The site on this target, a protein phosphatase 1 regulatory subunit 27-like protein from Enteropneusta, poses a problem of mixed chemistry. Its mostly helical surface is rich in arginines, with acidic and hydrophobic side chains among them, so a binder has to satisfy opposite charges while covering exposed hydrocarbon. The starting minibinder meets it with its first and third helices.

Target sequence: MGKQKEYRSNPNKRRRVRVVPEWKEKGLPPPDEYYDVTNKKQDYGDVDQEKALELINAVRESDMLGVRRLVRAGARINCPMDGGWTALHHAAVGGQLDIVRYLVIRGADKTMMTNDAKLAVDLVNDNYTEITELLR

Starting binder: PSLREAKRMAKTILVLAQNAAVALARGDKEAYARYKRAFERERDRLLPLLSPEMREEVLEQVQETYRDIREAAQ

The two are predicted to dock like this:
Amino acid sequence: MGKQKEYRSNPNKRRRVRVVPEWKEKGLPPPDEYYDVTNKKQDYGDVDQEKALELINAVRESDMLGVRRLVRAGARINCPMDGGWTALHHAAVGGQLDIVRYLVIRGADKTMMTNDAKLAVDLVNDNYTEITELLR
Amino acid sequence: PSLREAKRMAKTILVLAQNAAVALARGDKEAYARYKRAFERERDRLLPLLSPEMREEVLEQVQETYRDIREAAQ
Repeated sequence: MGKQKEYRSNPNKRRRVRVVPEWKEKGLPPPDEYYDVTNKKQDYGDVDQEKALELINAVRESDMLGVRRLVRAGARINCPMDGGWTALHHAAVGGQLDIVRYLVIRGADKTMMTNDAKLAVDLVNDNYTEITELLR
Repeated sequence: PSLREAKRMAKTILVLAQNAAVALARGDKEAYARYKRAFERERDRLLPLLSPEMREEVLEQVQETYRDIREAAQ
């Protein structure tokens, strides 16, 4: 019989304010001040950044067991790393449908942009239509 | 198996569980039956090849998969 483990609430899933900014509703790039607030590493401490790097490495290696382990242990899915890239950006560019779906279910923010103003959906190869649909 | 091979085996099991859970949440009984059967086949074939620690973790993550997808479907 397997052990019953206490399921943690998902710290990466938050109820957002219902008002969506106009630029986001219209698919426009965010204003410059948005980049200063949402995609800076300074919003995350050193431990959170180390876990985010581990998460990104697991995503790049297609290590689903490791991705789930790190998120279960509290890795901040939305912590941007080098170039403003999150785990979701890396999963999208890698064409990894199963990992993209998992990250979105666990609260990955589809609206985060890299330092080059790329959404995760902008990085998806044209032939991965289901990934595009998940990231819309 | 090497660690890399073991991770591929774990991914196979976990992806099939995720696909089954998605089908179940959508009410797609035929897809659910298909993915559940594939999951059981690959679990029985692959799980014994994994270390005891990895087996336990994979099974825990299978349970979490159904929970996560049910919550997202609400």

All structures and binding outcomes here come from a structure prediction model, not from measurement. Replacements are always in the binder, and each design is compared with the working design, the best one so far.

## Design 1: Gln61→Leu

Gln61, on helix 3, hydrogen-bonds to the backbone of target Leu65 and rests against target Arg68. With leucine, the design underperforms in silico and is dropped. No reliable binding pose emerges. Leucine cannot make that hydrogen bond, though its branched shape could equally be the trouble.

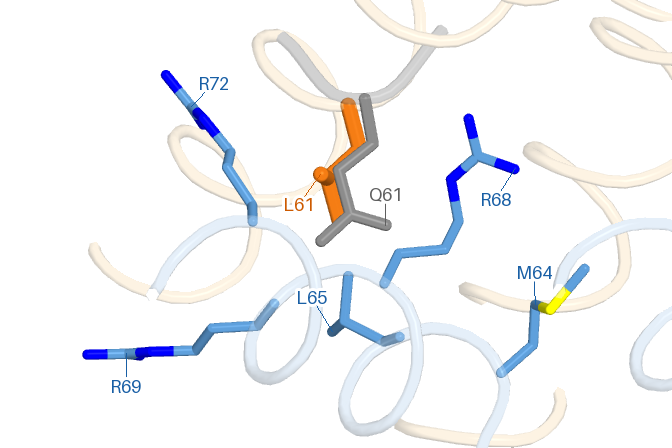
Gln61→Leu near target Leu65 and Arg68, with the old side chain gray, the new one orange and target residues blue. The close-ups each come from a single predicted structure, whose polar contacts are dashed; the text counts only contacts that most of the models share.

## Design 2: Val15→Leu/Gln18→Phe

On helix 1, Val15 touches target Asp98, while Gln18 hydrogen-bonds to target Arg68 and the Asp98 backbone and lies against Arg101. The pair ranks higher and becomes the working design. Leu15 still touches Asp98, Phe18 covers target Leu97, Asp98 and Arg101, and binder Glu64 gains a salt bridge to Arg68. Added nonpolar contact may help, but neither replacement can be credited alone.

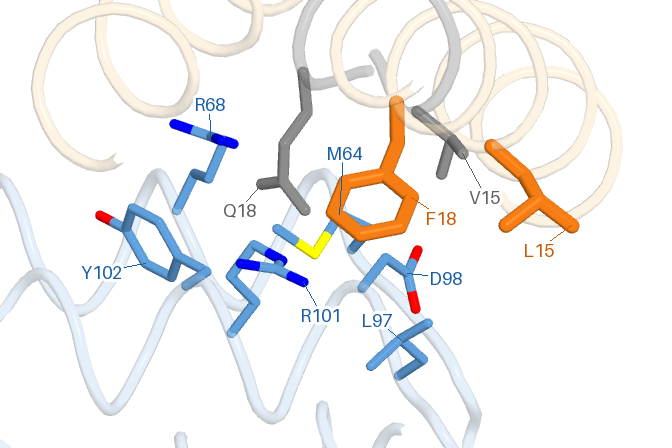
Val15→Leu/Gln18→Phe beside target Leu97, Asp98 and Arg101.

## Design 3: Lys11→Arg

Lys11 hydrogen-bonds to target Ser62 and forms a salt bridge with target Asp98. The arginine version is expected to be a stronger binder and is kept. It retains the bridge and touches Ser62 without the hydrogen bond. The contacts show no obvious gain, although arginine's broad guanidinium group may pair better with the carboxylate.

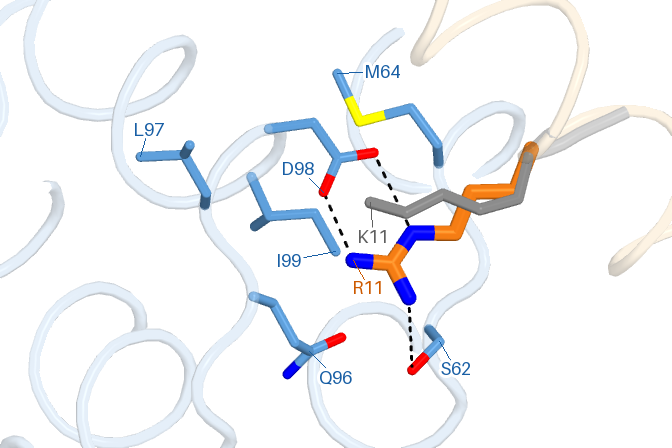
Lys11→Arg near target Ser62 and Asp98, with the old binder laid onto the new pose.

## Design 4: Leu15→Asn

Leu15 sits against the target's charged Asp98. Asparagine outperforms it in silico and joins the working design. Asn15 hydrogen-bonds to target Arg101, and binder Arg26 no longer lies near that like charge. A smaller side chain may suit this polar spot better than leucine.

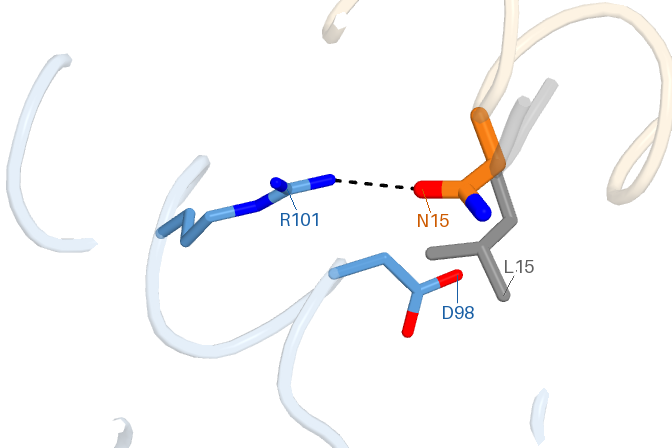
Leu15→Asn with target Asp98 and Arg101.

## Design 5: Arg11→His

Arg11 now touches target Met64 as well as pairing with Asp98. Histidine ranks far lower, with no dependable pose, so arginine stays. Shorter and mostly uncharged, histidine probably cannot sustain the salt bridge that both lysine and arginine make.

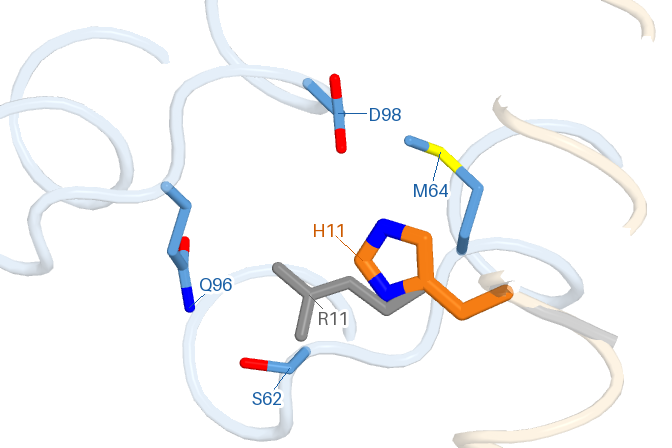
Arg11→His near target Ser62, Met64 and Asp98.

## Design 6: Phe18→Gln

Phe18 currently lies against target Arg101 and Ile105. Returning to glutamine gives a design that ranks higher and is carried forward. Gln18 recovers its hydrogen bond to the Asp98 backbone and still touches Arg101, while binder Ile69 regains Ile105, though Asn15 loses its hydrogen bond. The backbone bond may be worth more than the ring, so Design 2's gain need not have come from phenylalanine.

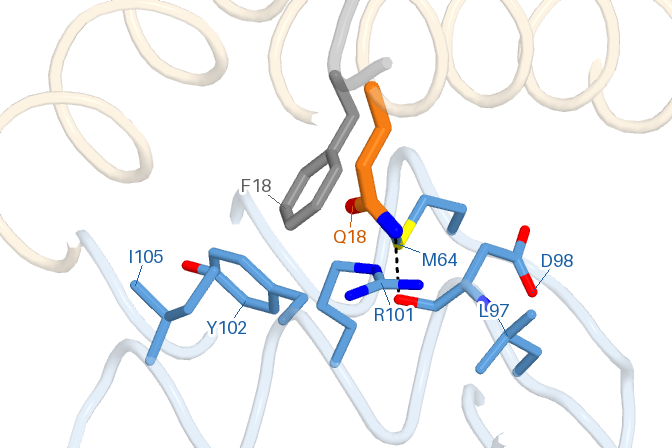
Phe18→Gln among target Asp98, Arg101 and Ile105.

## Design 7: Arg11→Lys/Glu60→Gln/Glu64→Arg

Arg11 contacts target Ser62, Met64 and Asp98. On helix 3, Glu60 has no consistent partner, and Glu64 forms salt bridges with target Arg68 and Arg72. This combination is expected to be a much weaker binder and is set aside. Its pose is unresolved. Placing a positive charge at 64, facing arginines, is a plausible cause, but the effects cannot be separated.

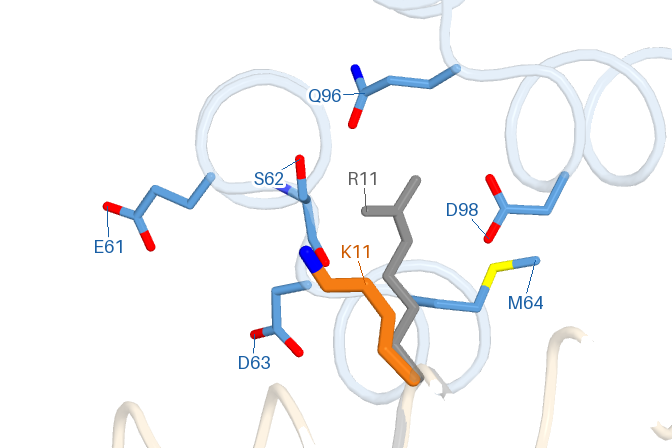
Arg11→Lys near target Ser62, Met64 and Asp98, with the variant laid onto the earlier design's pose.

## Design 8: Lys7→His/Glu60→Asn

Lys7 forms a salt bridge with Asp63 in a target loop, whereas Glu60 holds nothing steadily. The design underperforms badly in silico and is not kept. The model cannot place it with confidence. Losing Lys7's charge seems the likelier cause, though asparagine, a poor helix former, could contribute.

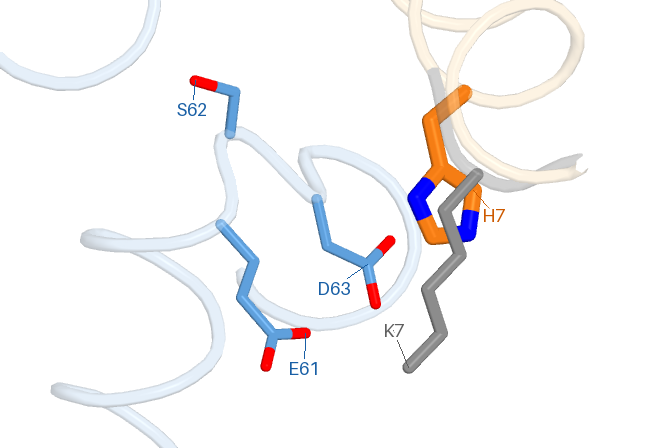
Lys7→His beside target Glu61, Ser62 and Asp63.

## Design 9: Gln18→Tyr

Gln18 hydrogen-bonds to the backbone of target Asp98 and leans on Arg101. With tyrosine the design ranks far lower, and glutamine remains. Tyr18 hydrogen-bonds to Arg101 but gives up the backbone bond, and binder Ile69 loses target Ile105. Phenylalanine also lacked that bond, and new polar contacts appear elsewhere, so the contacts do not fully explain so large a drop.

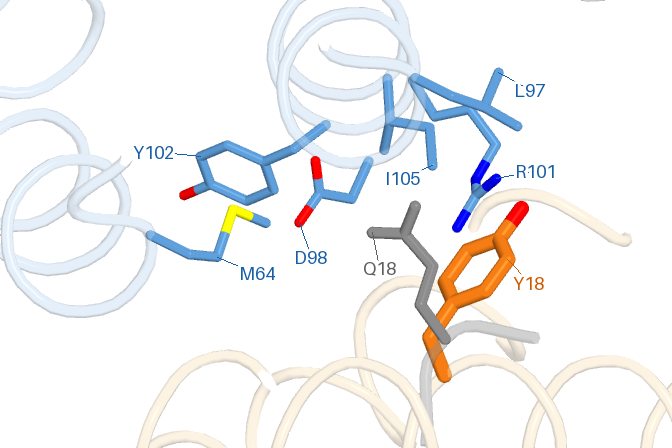
Gln18→Tyr among target Asp98, Arg101 and Ile105.

## Design 10: Arg11→Lys/Gln18→Ile/Glu64→Gln

Arg11 and Gln18 both engage target Asp98, and Glu64 pairs with target Arg68 and Arg72. Changed together, they give a much weaker predicted binder, which is discarded. No trustworthy pose is found. Isoleucine cannot hydrogen-bond through its side chain and glutamine has no charge, so several polar losses may add up.

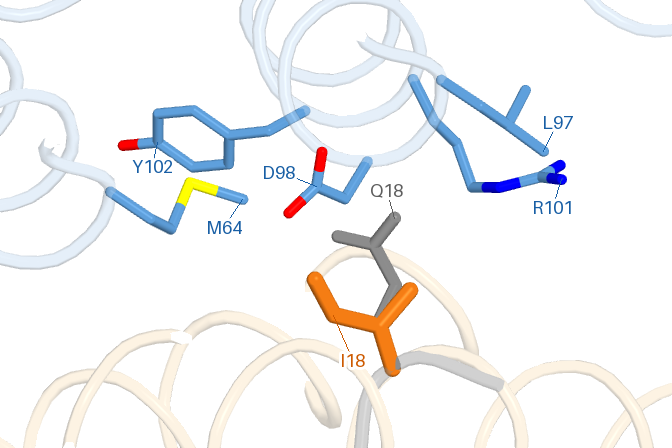
Gln18→Ile near target Asp98 and Arg101, with the variant laid onto the earlier design's pose.

## Design 11: Leu14→Phe

Leu14 nestles against the target's hydrophobic Met64 and Leu65. Phenylalanine underperforms by a wide margin in silico, so leucine is retained. The ring keeps those partners and reaches target Arg68, but binder Gln61 loses its hold on Leu65. The extra bulk probably disturbs an already close fit.

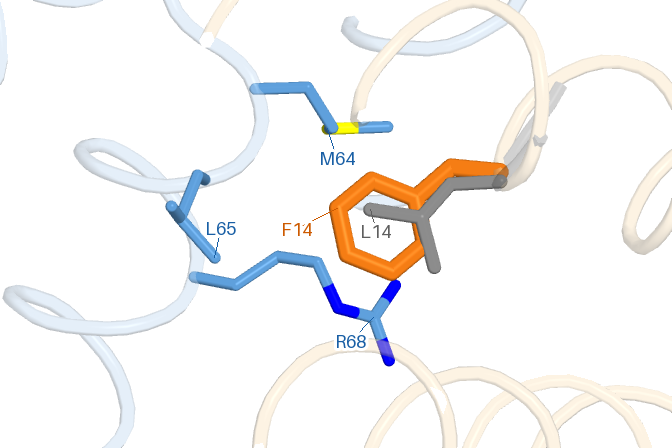
Leu14→Phe against target Met64, Leu65 and Arg68, with the old binder laid onto the new pose.

## Design 12: Glu64→Tyr

Glu64 is salt-bridged to target Arg68 and Arg72. The tyrosine design ranks about level, leaving the working design unchanged. Tyr64 lies against Arg72, while binder Val58 picks up target Leu65 and Gln18 picks up target Tyr102. These contacts may offset the lost bridges, suggesting that an acid is not essential here.

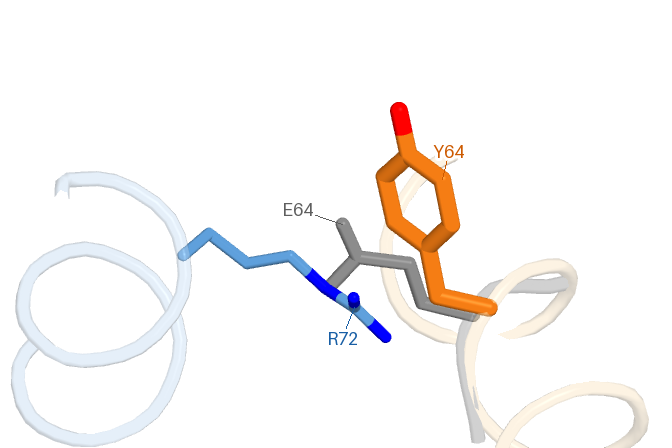
Glu64→Tyr beside target Arg72, with the old binder laid onto the new pose.

## Design 13: Asn15→Val/Gln61→Ala/Ile69→Leu

Asn15 only grazes target Asp98, Gln61 contacts target Leu65 and Arg68, and Ile69 touches target Ile105. The new design outperforms the working design in silico and takes its place. Val15 meets Asp98, Ala61 keeps Arg68, and Leu69 keeps Ile105. Binder Gln18, Val58 and Glu64 gain contacts with target Arg101, Leu65 and Arg106, respectively.

No single replacement can claim the gain. Still, Gln61's backbone hydrogen bond proves dispensable in this setting, which hints that leucine's shape was the problem in Design 1.

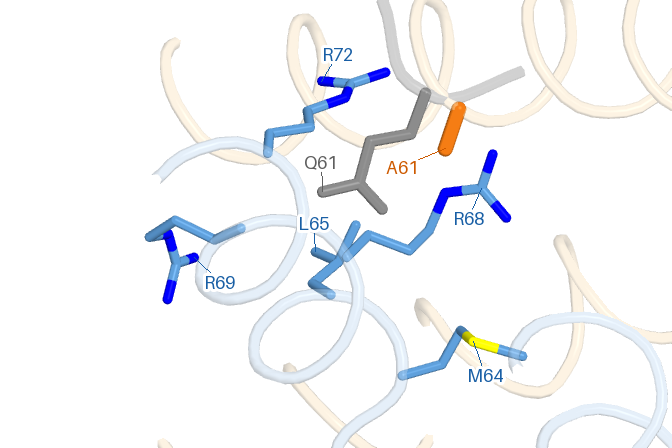
Gln61→Ala near target Leu65 and Arg68.

## Design 14: Gln18→Asp

Gln18 now hydrogen-bonds to both target Arg101 and the Asp98 backbone. The aspartate design is expected to bind far more weakly and goes no further. It has no settled pose. Although a carboxylate might attract Arg101, it is shorter, cannot donate a hydrogen bond, and would likely repel Asp98.

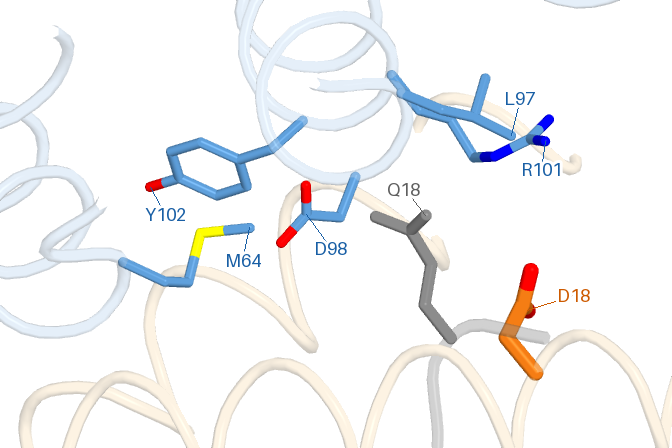
Gln18→Asp near target Asp98 and Arg101, with the variant laid onto the earlier design's pose.

## Design 15: Glu60→Asp

Glu60 makes only glancing contact with target Arg72. Aspartate performs about equally in silico and is not adopted. It just brushes target Arg68 instead. With the charge preserved and so little contact, side-chain length seems to matter little.

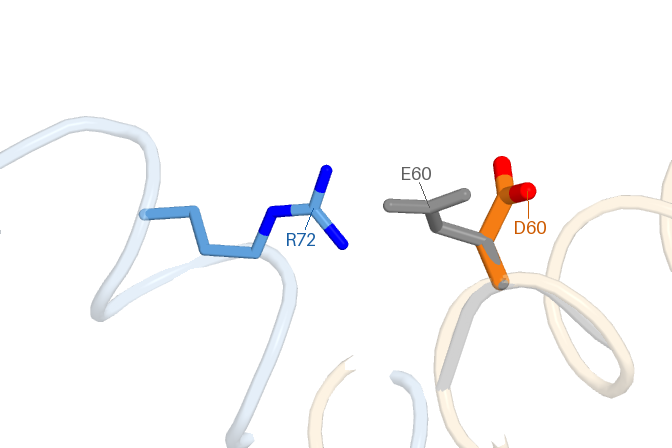
Glu60→Asp beside target Arg72.

## Design 16: Asp68→Leu

Binder Asp68 touches target Ile105 and forms a salt bridge with target Arg106. Leucine ranks far lower, so aspartate is kept. The model finds no convincing pose. Whatever leucine could offer Ile105 apparently fails to make up for the lost charge pair.

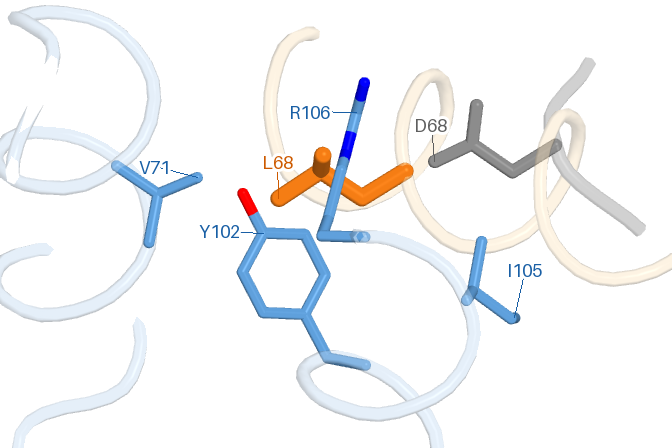
Asp68→Leu near target Ile105 and Arg106, with the variant laid onto the earlier design's pose.

## Design 17: Val15→Tyr/Glu57→Pro

Val15 rests on target Asp98, while Glu57 touches target Leu65 and pairs with Arg69. This design underperforms severely in silico and is rejected. Its placement is uncertain. Proline removes the salt bridge and may distort helix 3, and tyrosine may crowd Asp98; either could be responsible.

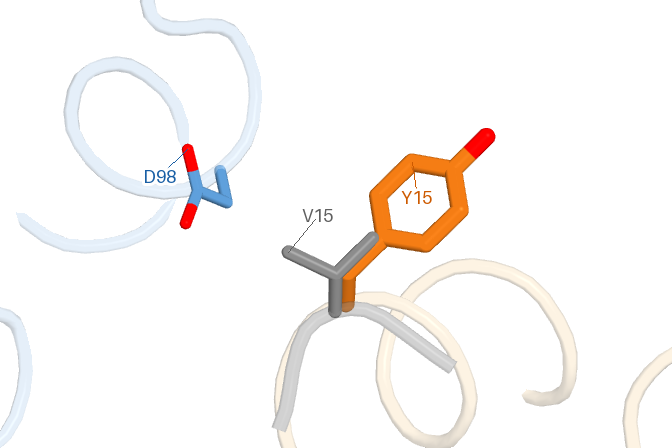
Val15→Tyr beside target Asp98, with the variant laid onto the earlier design's pose.

## What this target wants

The best overall is Design 13, which ranks far higher than the start and has a confidently predicted interface. Its net changes are Lys11→Arg/Gln61→Ala/Ile69→Leu.

Final binder: PSLREAKRMARTILVLAQNAAVALARGDKEAYARYKRAFERERDRLLPLLSPEMREEVLEAVQETYRDLREAAQ

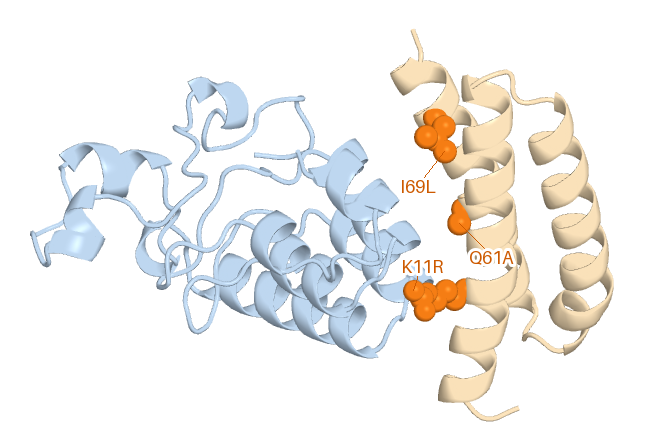
The final complex, with the target pale blue, the binder pale orange and side chains that differ from the start as orange spheres.

On helix 1, the predictions favor long, positive side chains facing the target's acids: arginine at binder position 11 for Asp98, and probably lysine at 7 for Glu61 and Asp63. They prefer leucine at 14 against target Met64 and Leu65, a compact valine or asparagine at 15, and glutamine at 18 to hydrogen-bond with the Asp98 backbone and Arg101.

On helix 3, they favor aspartate at 68 for target Arg106. The best model also pairs binder Glu57 and Glu64 with target arginines, although 64 tolerates tyrosine and 60 accepts either acid. Binder Ala10, Met54 and Val58 help cover target Leu65, and Leu69 covers Ile105. Alanine at 61 and leucine at 69 are supported only as part of a combination.

The predictions argue against histidine at 11, phenylalanine at 14, tyrosine or aspartate at 18, and leucine at 61 or 68. Histidine at 7, arginine at 64, proline at 57 and tyrosine at 15 are suspect too, though each was tried only alongside other replacements.